The target is a DUF2769 domain-containing protein from Archaea.

Target sequence: MNKGLESKVPFIVENITRCMCPGCPVQTGSQCVNEKLGKLDEVMKNVSEGKAPKPEDVPGVYCSSGIAMCSDLDPSQVCICGSCAVWRDHNLVNGKPVYYFCQNGKAQ

Starting nanobody, numbered sequentially along the chain: QVQLVESGGGLVQAGGTLKLSCAASGSISGIVEMAWYRQAPGKQRELVASIIGLGAKEYADSVKGRFTISKDNAENTLYLRMNSLKPEDTAVYYCKAAKPKGPDLEDYWGQGTQVTVSS

A model of the two together, with the target as the first chain:
Amino acid sequence: MNKGLESKVPFIVENITRCMCPGCPVQTGSQCVNEKLGKLDEVMKNVSEGKAPKPEDVPGVYCSSGIAMCSDLDPSQVCICGSCAVWRDHNLVNGKPVYYFCQNGKAQ
Amino acid sequence: QVQLVESGGGLVQAGGTLKLSCAASGSISGIVEMAWYRQAPGKQRELVASIIGLGAKEYADSVKGRFTISKDNAENTLYLRMNSLKPEDTAVYYCKAAKPKGPDLEDYWGQGTQVTVSS
């Protein structure tokens, strides 16, 4: 069994807090994302207690969790993953997909 | 267009405490980073502390353990609490915000606030 194909980006607090997707142009026009952002302070309080949030409550880290659940994203906008430390630290330029994880799925 | 206004600078004795504020206004949707930089006379502007993404913090080694960066998302205000101040902390402190511009980030800067630490 090849363990290297399971996931490149762990869904952990370090990656969640560094994620730039909430400010990405693909997402900033989404009402669905904006509603999740409005609840985010409450969601992140539970993270400080050692409990990871549910992926569906985080409008980001799609490189870890897969395709976004919000259906009103605008993939015609330019993806900013190349400016993201999570993308760089996990060498995602050499993975698949390379960008637009919110539409294309998690990093492999 | 992002407007950043710093306040809270001043003169303080070594060992003292100051709290800087940076109020952000304008087109603030999409900001992915806010940070404090400082520039002493004759030196290059340097990073002091930053908050990126959903709250990840970074600090320059020279200020770790003494300075604390924080952000009030409801008021769109960035803070820097500076404890145990030293004369070498004397500088103009600048607030920065970064937003996407194409695939890259574009920086916006405040006018700066002077911090002077006397021995």

All structures and outcomes here are computed predictions, with no binding measurements behind them.

## Step 1: positions 30 and 54

The nanobody takes two substitutions, glycine 30 to serine in CDR1 and leucine 54 to serine in CDR2. Gly30 grazes the target's Gly23 and Thr28. Leu54 rests against target Ile16, Thr17, Pro22 and Leu40, with a backbone hydrogen bond to Thr17.

The variant ranks far lower than the start and cannot be placed reliably on the target. Losing a hydrophobic anchor at 54 is a plausible cause, though the substitutions are not separated.

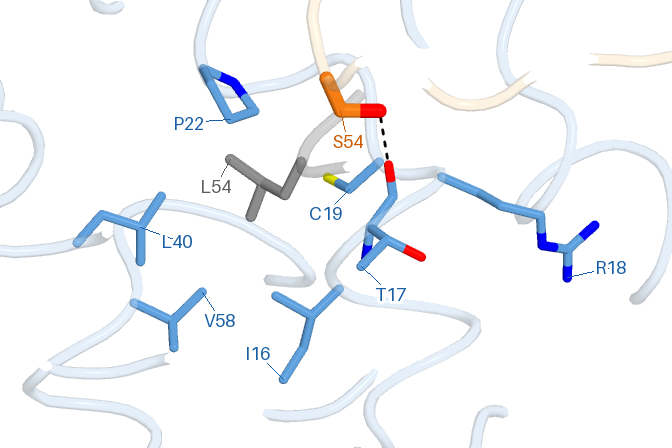
Leucine 54 to serine near target Ile16, Thr17, Pro22 and Leu40, with the old side chain gray, the new one orange and target residues blue. These views use one predicted model apiece and draw its polar contacts as dashes; the text counts only contacts that most of the models share.

## Step 2: position 54

The only substitution is leucine 54 to asparagine, replacing the side chain that lies among target Ile16, Pro22 and Leu40.

This design is predicted to bind much more weakly, again without a dependable pose. Asparagine is close to leucine in size, so its polarity probably suits this largely hydrophobic patch poorly.

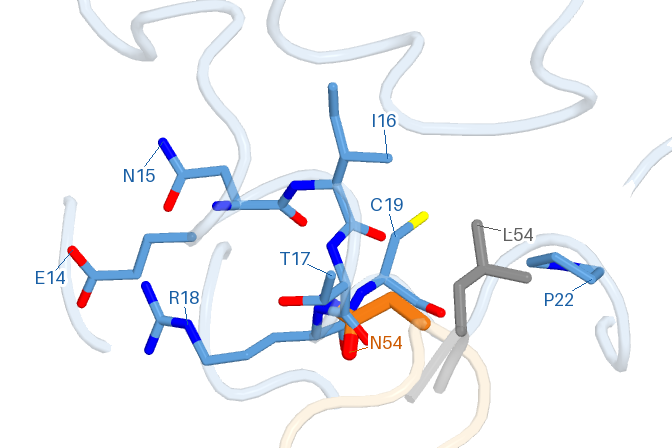
Leucine 54 to asparagine, overlaid on the earlier design's pose, near target Ile16, Thr17 and Pro22.

## Step 3: positions 52 and 55

Isoleucine 52 to valine accompanies glycine 55 to phenylalanine in CDR2. Ile52 leans on target Arg18, and Gly55 forms a backbone hydrogen bond with target Thr17.

The pair is expected to reduce affinity sharply, and no trustworthy pose emerges. A ring at 55 may crowd the backbone pairing, but the shorter residue at 52 could also contribute.

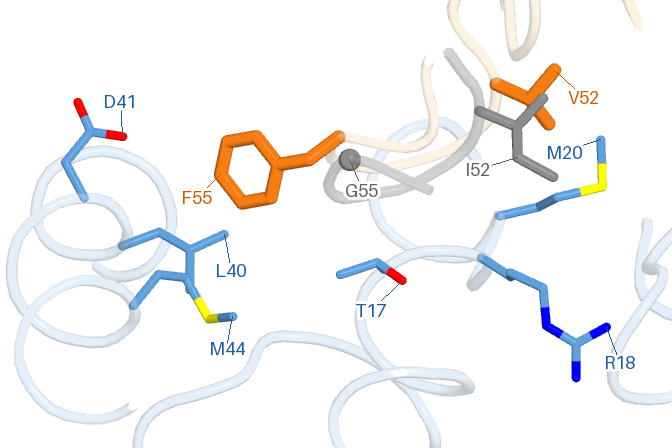
Glycine 55 to phenylalanine and isoleucine 52 to valine, near target Thr17, Arg18 and Met44.

## Step 4: positions 30 and 53

This step combines glycine 30 to glutamine with glycine 53 to threonine. Gly30 lightly touches target Gly23 and Thr28, while Gly53 skims target Thr17, Arg18 and Cys19.

The design ranks higher and becomes the current lead. Gln30 lies against Thr28 and hydrogen-bonds to it, whereas Thr53 only brushes target Pro22. Binder residues 54 and 55 lose their backbone bonds to Thr17, and Leu54 leaves target Ile16. The new CDR1 contact may outweigh these losses, though neither substitution is tested alone.

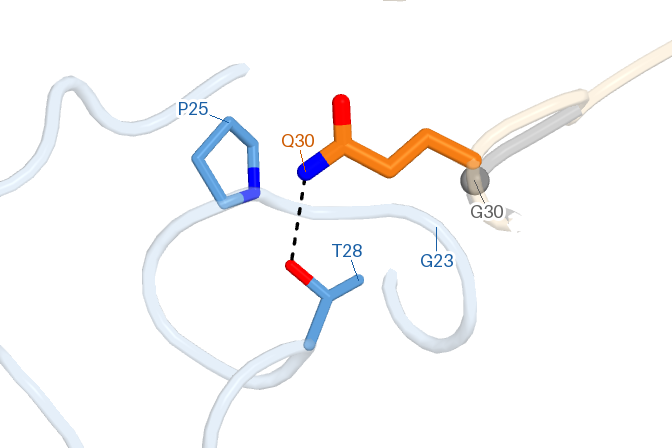
Glycine 30 to glutamine beside target Gly23, Pro25 and Thr28.

## Step 5: positions 32, 53 and 104

The substitutions are valine 32 to threonine, threonine 53 to valine and, in CDR3, aspartate 104 to arginine. Val32 sits against target Met20 and Gly23, while Thr53 and Asp104 graze target Pro22 and Ser83, respectively.

Predicted affinity is essentially unchanged, and the current lead stays. Thr32 keeps the same partners, Val53 settles against Met20 and Pro22, Leu54 reaches target Cys19, and Arg104 remains peripheral. Swaps of similar shape and a charge reversal at the edge seem tolerated, unless their effects cancel.

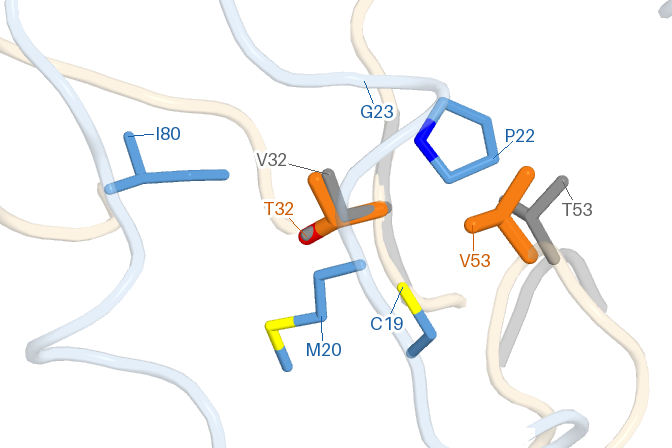
Valine 32 to threonine and threonine 53 to valine, near target Met20, Pro22 and Gly23.

## Step 6: positions 52 and 100

Isoleucine 52 to phenylalanine is paired with proline 100 to tryptophan. Ile52 contacts target Arg18, and Pro100 in CDR3 lies against target Pro25 and Ile80.

The variant is predicted to bind more weakly. Phe52 adds target Met20 and Trp100 adds target Val78, but the binder's Pro103 loses Val78 and Ser83, and its Leu105 also leaves Ser83. Binder Asp72 comes near the like-charged target Asp41. The larger rings may gain local contacts by displacing the rest of CDR3.

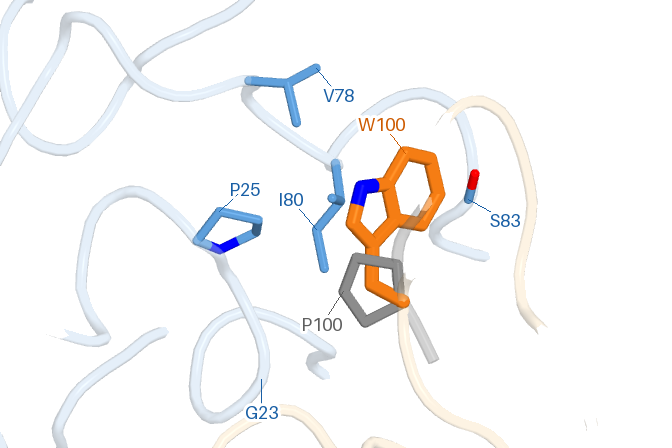
Proline 100 to tryptophan among target Pro25, Val78 and Ile80.

## Step 7: positions 53, 54 and 57

CDR2 receives threonine 53 to glycine, leucine 54 to methionine and lysine 57 to threonine. Thr53 brushes target Pro22, Leu54 contacts target Thr17, Pro22 and Leu40, and Lys57 has no consistent partner.

Together they are expected to enhance affinity, and all are carried into the current lead. Met54 keeps leucine's partners and adds target Ile16, Cys19 and Val58. Residues 54 and 55 regain their backbone bonds to Thr17, while Thr57 stays free. Glycine may let the loop settle as flexible methionine fills the patch, but their shares are unresolved.

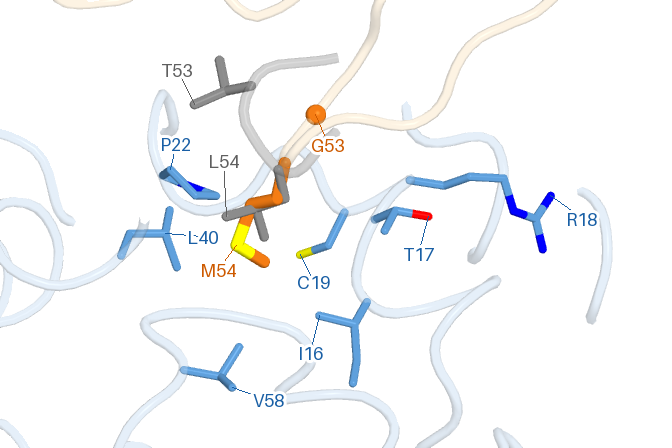
Leucine 54 to methionine and threonine 53 to glycine, near target Ile16, Thr17, Cys19, Pro22, Leu40 and Val58.

## Step 8: positions 30, 53 and 54

Glutamine 30 to histidine joins glycine 53 to tyrosine and methionine 54 to valine. Gln30 hydrogen-bonds to target Thr28, Gly53 skims the target from Thr17 to Met20, and Met54 occupies the hydrophobic patch.

The design ranks far lower, with no reliable placement. Valine may be too short, tyrosine too bulky, or histidine unable to replace glutamine's bond; the combination leaves this open.

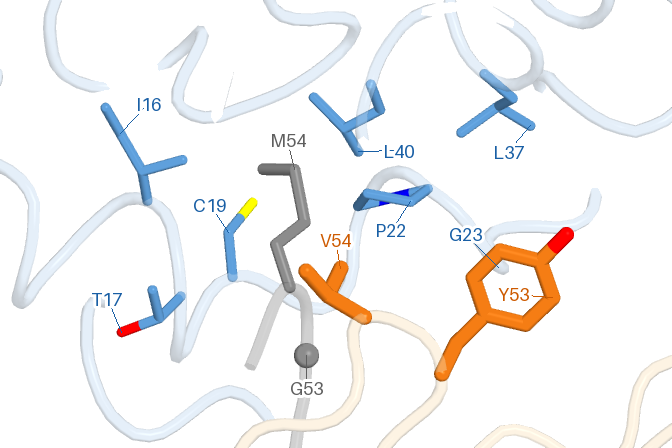
Methionine 54 to valine and glycine 53 to tyrosine, near target Ile16, Cys19, Pro22 and Leu40.

## Step 9: positions 53 and 103

Here the substitutions are glycine 53 to leucine and proline 103 to arginine. Gly53 lies lightly along target Thr17 to Met20. Pro103 contacts target Val78 and hydrogen-bonds through its backbone to target Ser83.

This variant is predicted to bind more weakly. Arg103 keeps both interactions and adds target Tyr99. Leu53 meets target Pro22, but Met54 loses target Val58 and its backbone bond to Thr17. As in step 4, a side chain at 53 seems to shift CDR2, which may account for the decline.

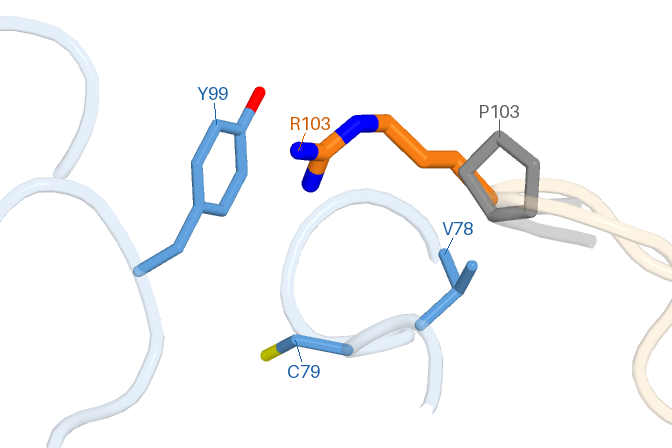
Proline 103 to arginine near target Val78, Cys79 and Tyr99.

## Step 10: positions 102 and 103

Glycine 102 to proline comes with proline 103 to threonine. Gly102 grazes target Val78 and Ile80, while Pro103 engages target Val78 and Ser83.

A much lower rank follows. Pro102 contacts Val78, and new backbone bonds form to target Gly82 and Ser83. However, Thr103 hardly reaches the target, binder Pro100 leaves Pro25, and binder Leu105 leaves Ser83. Moving the proline probably reshapes CDR3 at a cost the new bonds do not repay.

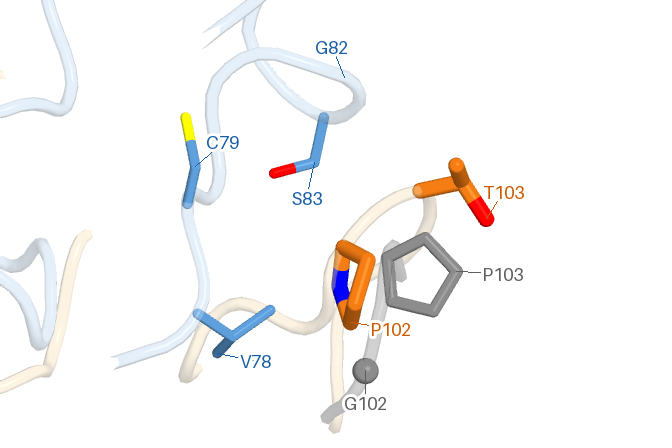
Glycine 102 to proline and proline 103 to threonine near target Val78, Gly82 and Ser83, with the old binder overlaid on the new pose.

## Step 11: positions 54 and 106

Methionine 54 to tyrosine is combined with glutamate 106 to tyrosine. Met54 contacts target Ile16, Thr17, Cys19, Pro22, Leu40 and Val58, whereas Glu106 has no steady partner.

The pair is expected to reduce affinity greatly. Tyr54 keeps most contacts, trades Val58 for target Leu37 and Pro59, and hydrogen-bonds to the Pro59 backbone. Tyr106 stays unengaged. These contacts do not explain the drop; a strained fit of the ring or the lost charge at 106 could be responsible.

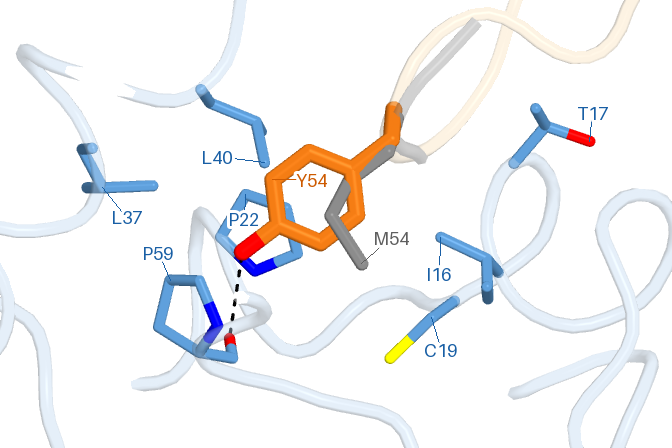
Methionine 54 to tyrosine among target Ile16, Pro22, Leu37, Leu40 and Pro59.

## Step 12: position 29

The single substitution is serine 29 to arginine, at a CDR1 position with no lasting target contact.

The design is predicted to bind more tightly and becomes the current lead. Arg29 lies along target Thr28 and hydrogen-bonds to target Asn34 and the backbone of Pro22. Its length and hydrogen-bond donors likely let it use polar groups beyond serine's reach.

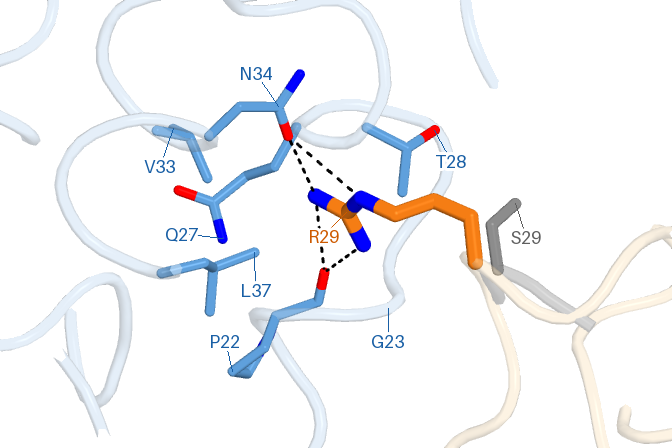
Serine 29 to arginine near target Pro22, Thr28 and Asn34.

## Step 13: position 102

Glycine 102 to serine alters a CDR3 residue that just brushes target Val78 and Ile80.

The variant ranks lower. Ser102 now meets Val78, but neighboring Pro103 loses both Val78 and its backbone bond to target Ser83. Even a small side chain appears to disturb the turn that positions the proline.

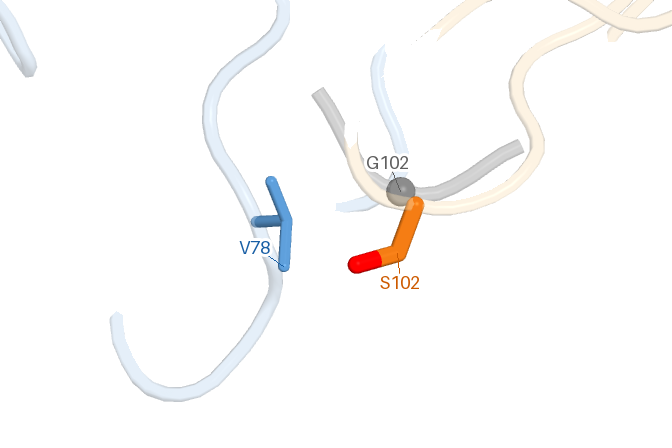
Glycine 102 to serine beside target Val78.

## Step 14: position 29

Arginine 29 to tryptophan replaces the residue that contacts target Thr28 and bonds to target Pro22 and Asn34.

This substitution is expected to reduce affinity steeply. Trp29 finds no stable partner, and a new backbone bond from Met54 to target Cys19 does not compensate. The site apparently rewards flexible, polar reach that a rigid ring cannot supply.

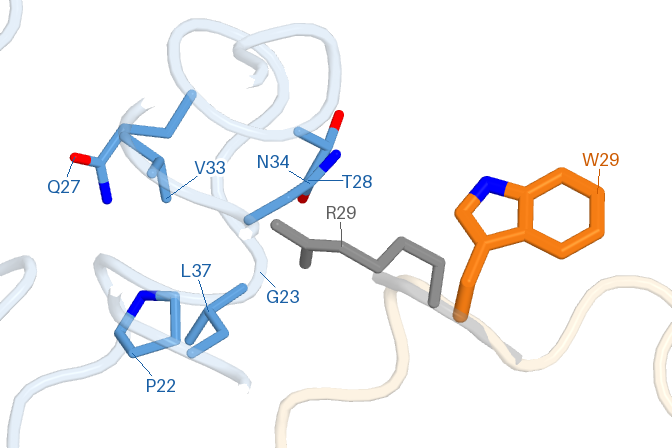
Arginine 29 to tryptophan near target Pro22, Thr28 and Asn34.

## Step 15: positions 55 and 100

The substitutions are glycine 55 to aspartate and proline 100 to aspartate. Gly55 pairs with the backbone of target Thr17, and Pro100 rests on target Pro25 and Ile80.

The result is predicted to bind far more weakly. Asp55 keeps the backbone bond, but binder Ala56 loses its packing against Thr17. Asp100 leaves Pro25 and bonds to target Ser83, while Pro103 loses Val78 and Ser83. A charge beside hydrophobic Ile80 is probably costly, as may be the approach of binder Asp72 to target Asp41.

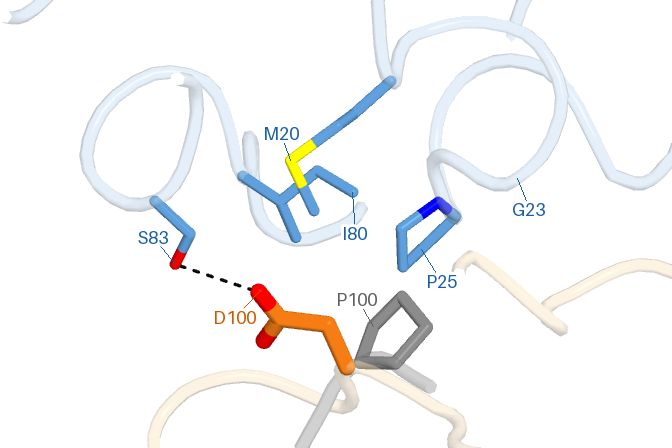
Proline 100 to aspartate near target Pro25, Ile80 and Ser83.

## Step 16: positions 56 and 104

Alanine 56 to proline is made alongside aspartate 104 to serine. Ala56 lies against target Thr17 and Arg18, with a backbone bond to Thr17. Asp104 grazes target Ser83.

The design ranks far lower. Pro56 retains only a faint touch on Thr17, Gly55 loses its bond there too, and Ser104 stays peripheral. Proline lacks a backbone amide hydrogen and restricts the chain, so disrupted CDR2 pairing is the likelier cause.

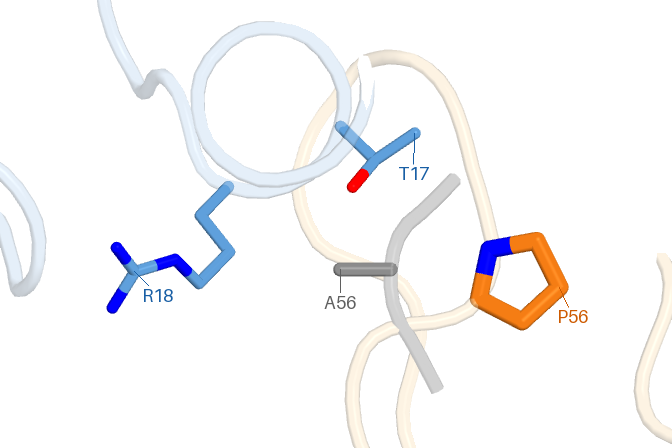
Alanine 56 to proline beside target Thr17 and Arg18.

## Step 17: position 100

Proline 100 to phenylalanine is tested alone, replacing the ring that touches target Pro25 and Ile80.

It is expected to reduce affinity substantially. Phe100 keeps Ile80 but trades Pro25 for target Met20 and Ser83, both of which the binder's Leu105 loses. With steps 6 and 15, this suggests that proline's compact shape and rigid backbone keep neighboring CDR3 residues in place.

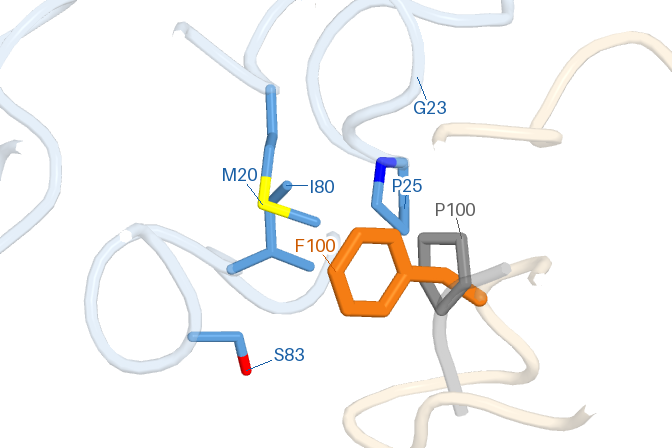
Proline 100 to phenylalanine near target Met20, Pro25, Ile80 and Ser83.

## Step 18: positions 55 and 104

Glycine 55 to leucine is paired with aspartate 104 to proline. Gly55 forms a backbone bond with target Thr17, and Asp104 lightly touches target Ser83.

The variant is predicted to bind more weakly. Leu55 keeps the bond and lies against target Thr17 and Met44, Met54 gains contacts with target Cys19 and Pro59, and Pro104 remains marginal. The contacts offer no explanation, though either substitution could strain its loop.

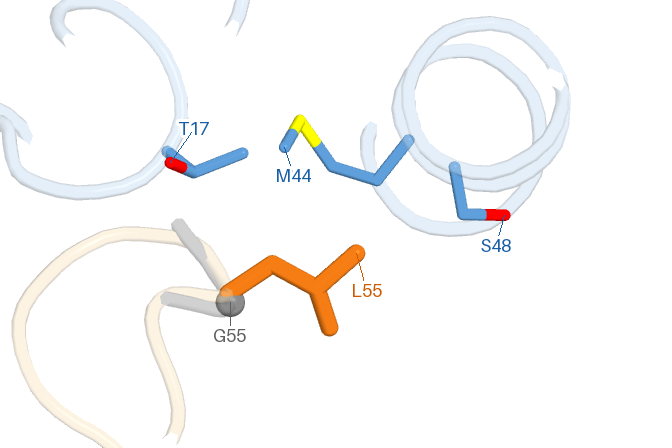
Glycine 55 to leucine near target Thr17, Met44 and Ser48.

## The resulting design and the target's preferences

The best design overall comes from step 12 and carries Arg29, Gln30, Met54 and Thr57. It ranks far higher than the start, with a confidently predicted interface.

Final sequence: QVQLVESGGGLVQAGGTLKLSCAASGSIRQIVEMAWYRQAPGKQRELVASIIGMGATEYADSVKGRFTISKDNAENTLYLRMNSLKPEDTAVYYCKAAKPKGPDLEDYWGQGTQVTVSS

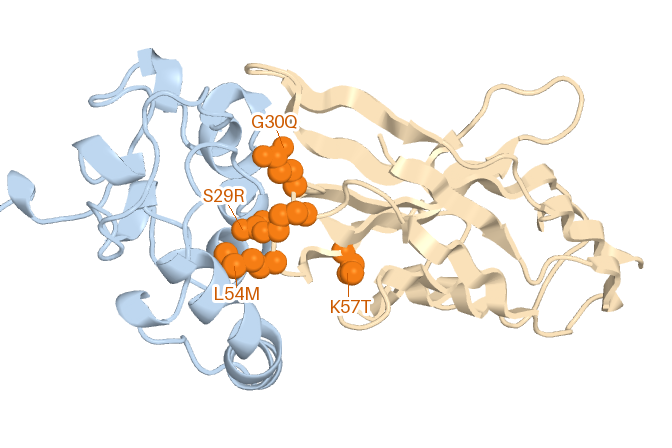
The final complex, with the target pale blue, the binder pale orange and side chains that differ from the start as orange spheres.

In CDR2, the predictions favor a flexible hydrophobic residue at 54, with methionine reaching target Ile16, Cys19, Pro22, Leu40 and Val58. Designs with polar, short or aromatic replacements all rank far lower, although only asparagine is tested alone. Small residues at 53, 55 and 56 appear to suit the backbone pairing with target Thr17, while Ile52 covers target Arg18.

In CDR1, they favor long polar side chains: arginine at 29 for target Pro22 and Asn34 and, less certainly, glutamine at 30 for target Thr28. A compact residue at 32 covers target Met20 and Gly23. From the framework, Asn73 hydrogen-bonds to target Asp41.

In CDR3, they favor keeping Pro100, Gly102, Pro103 and Leu105, which together fit the target surface of Met20, Pro25, Val78, Ile80 and Ser83. They disfavor aromatic rings at 29 and 100, proline at 56, a side chain at 102, and substitutions that gain a contact by dislodging a neighbor.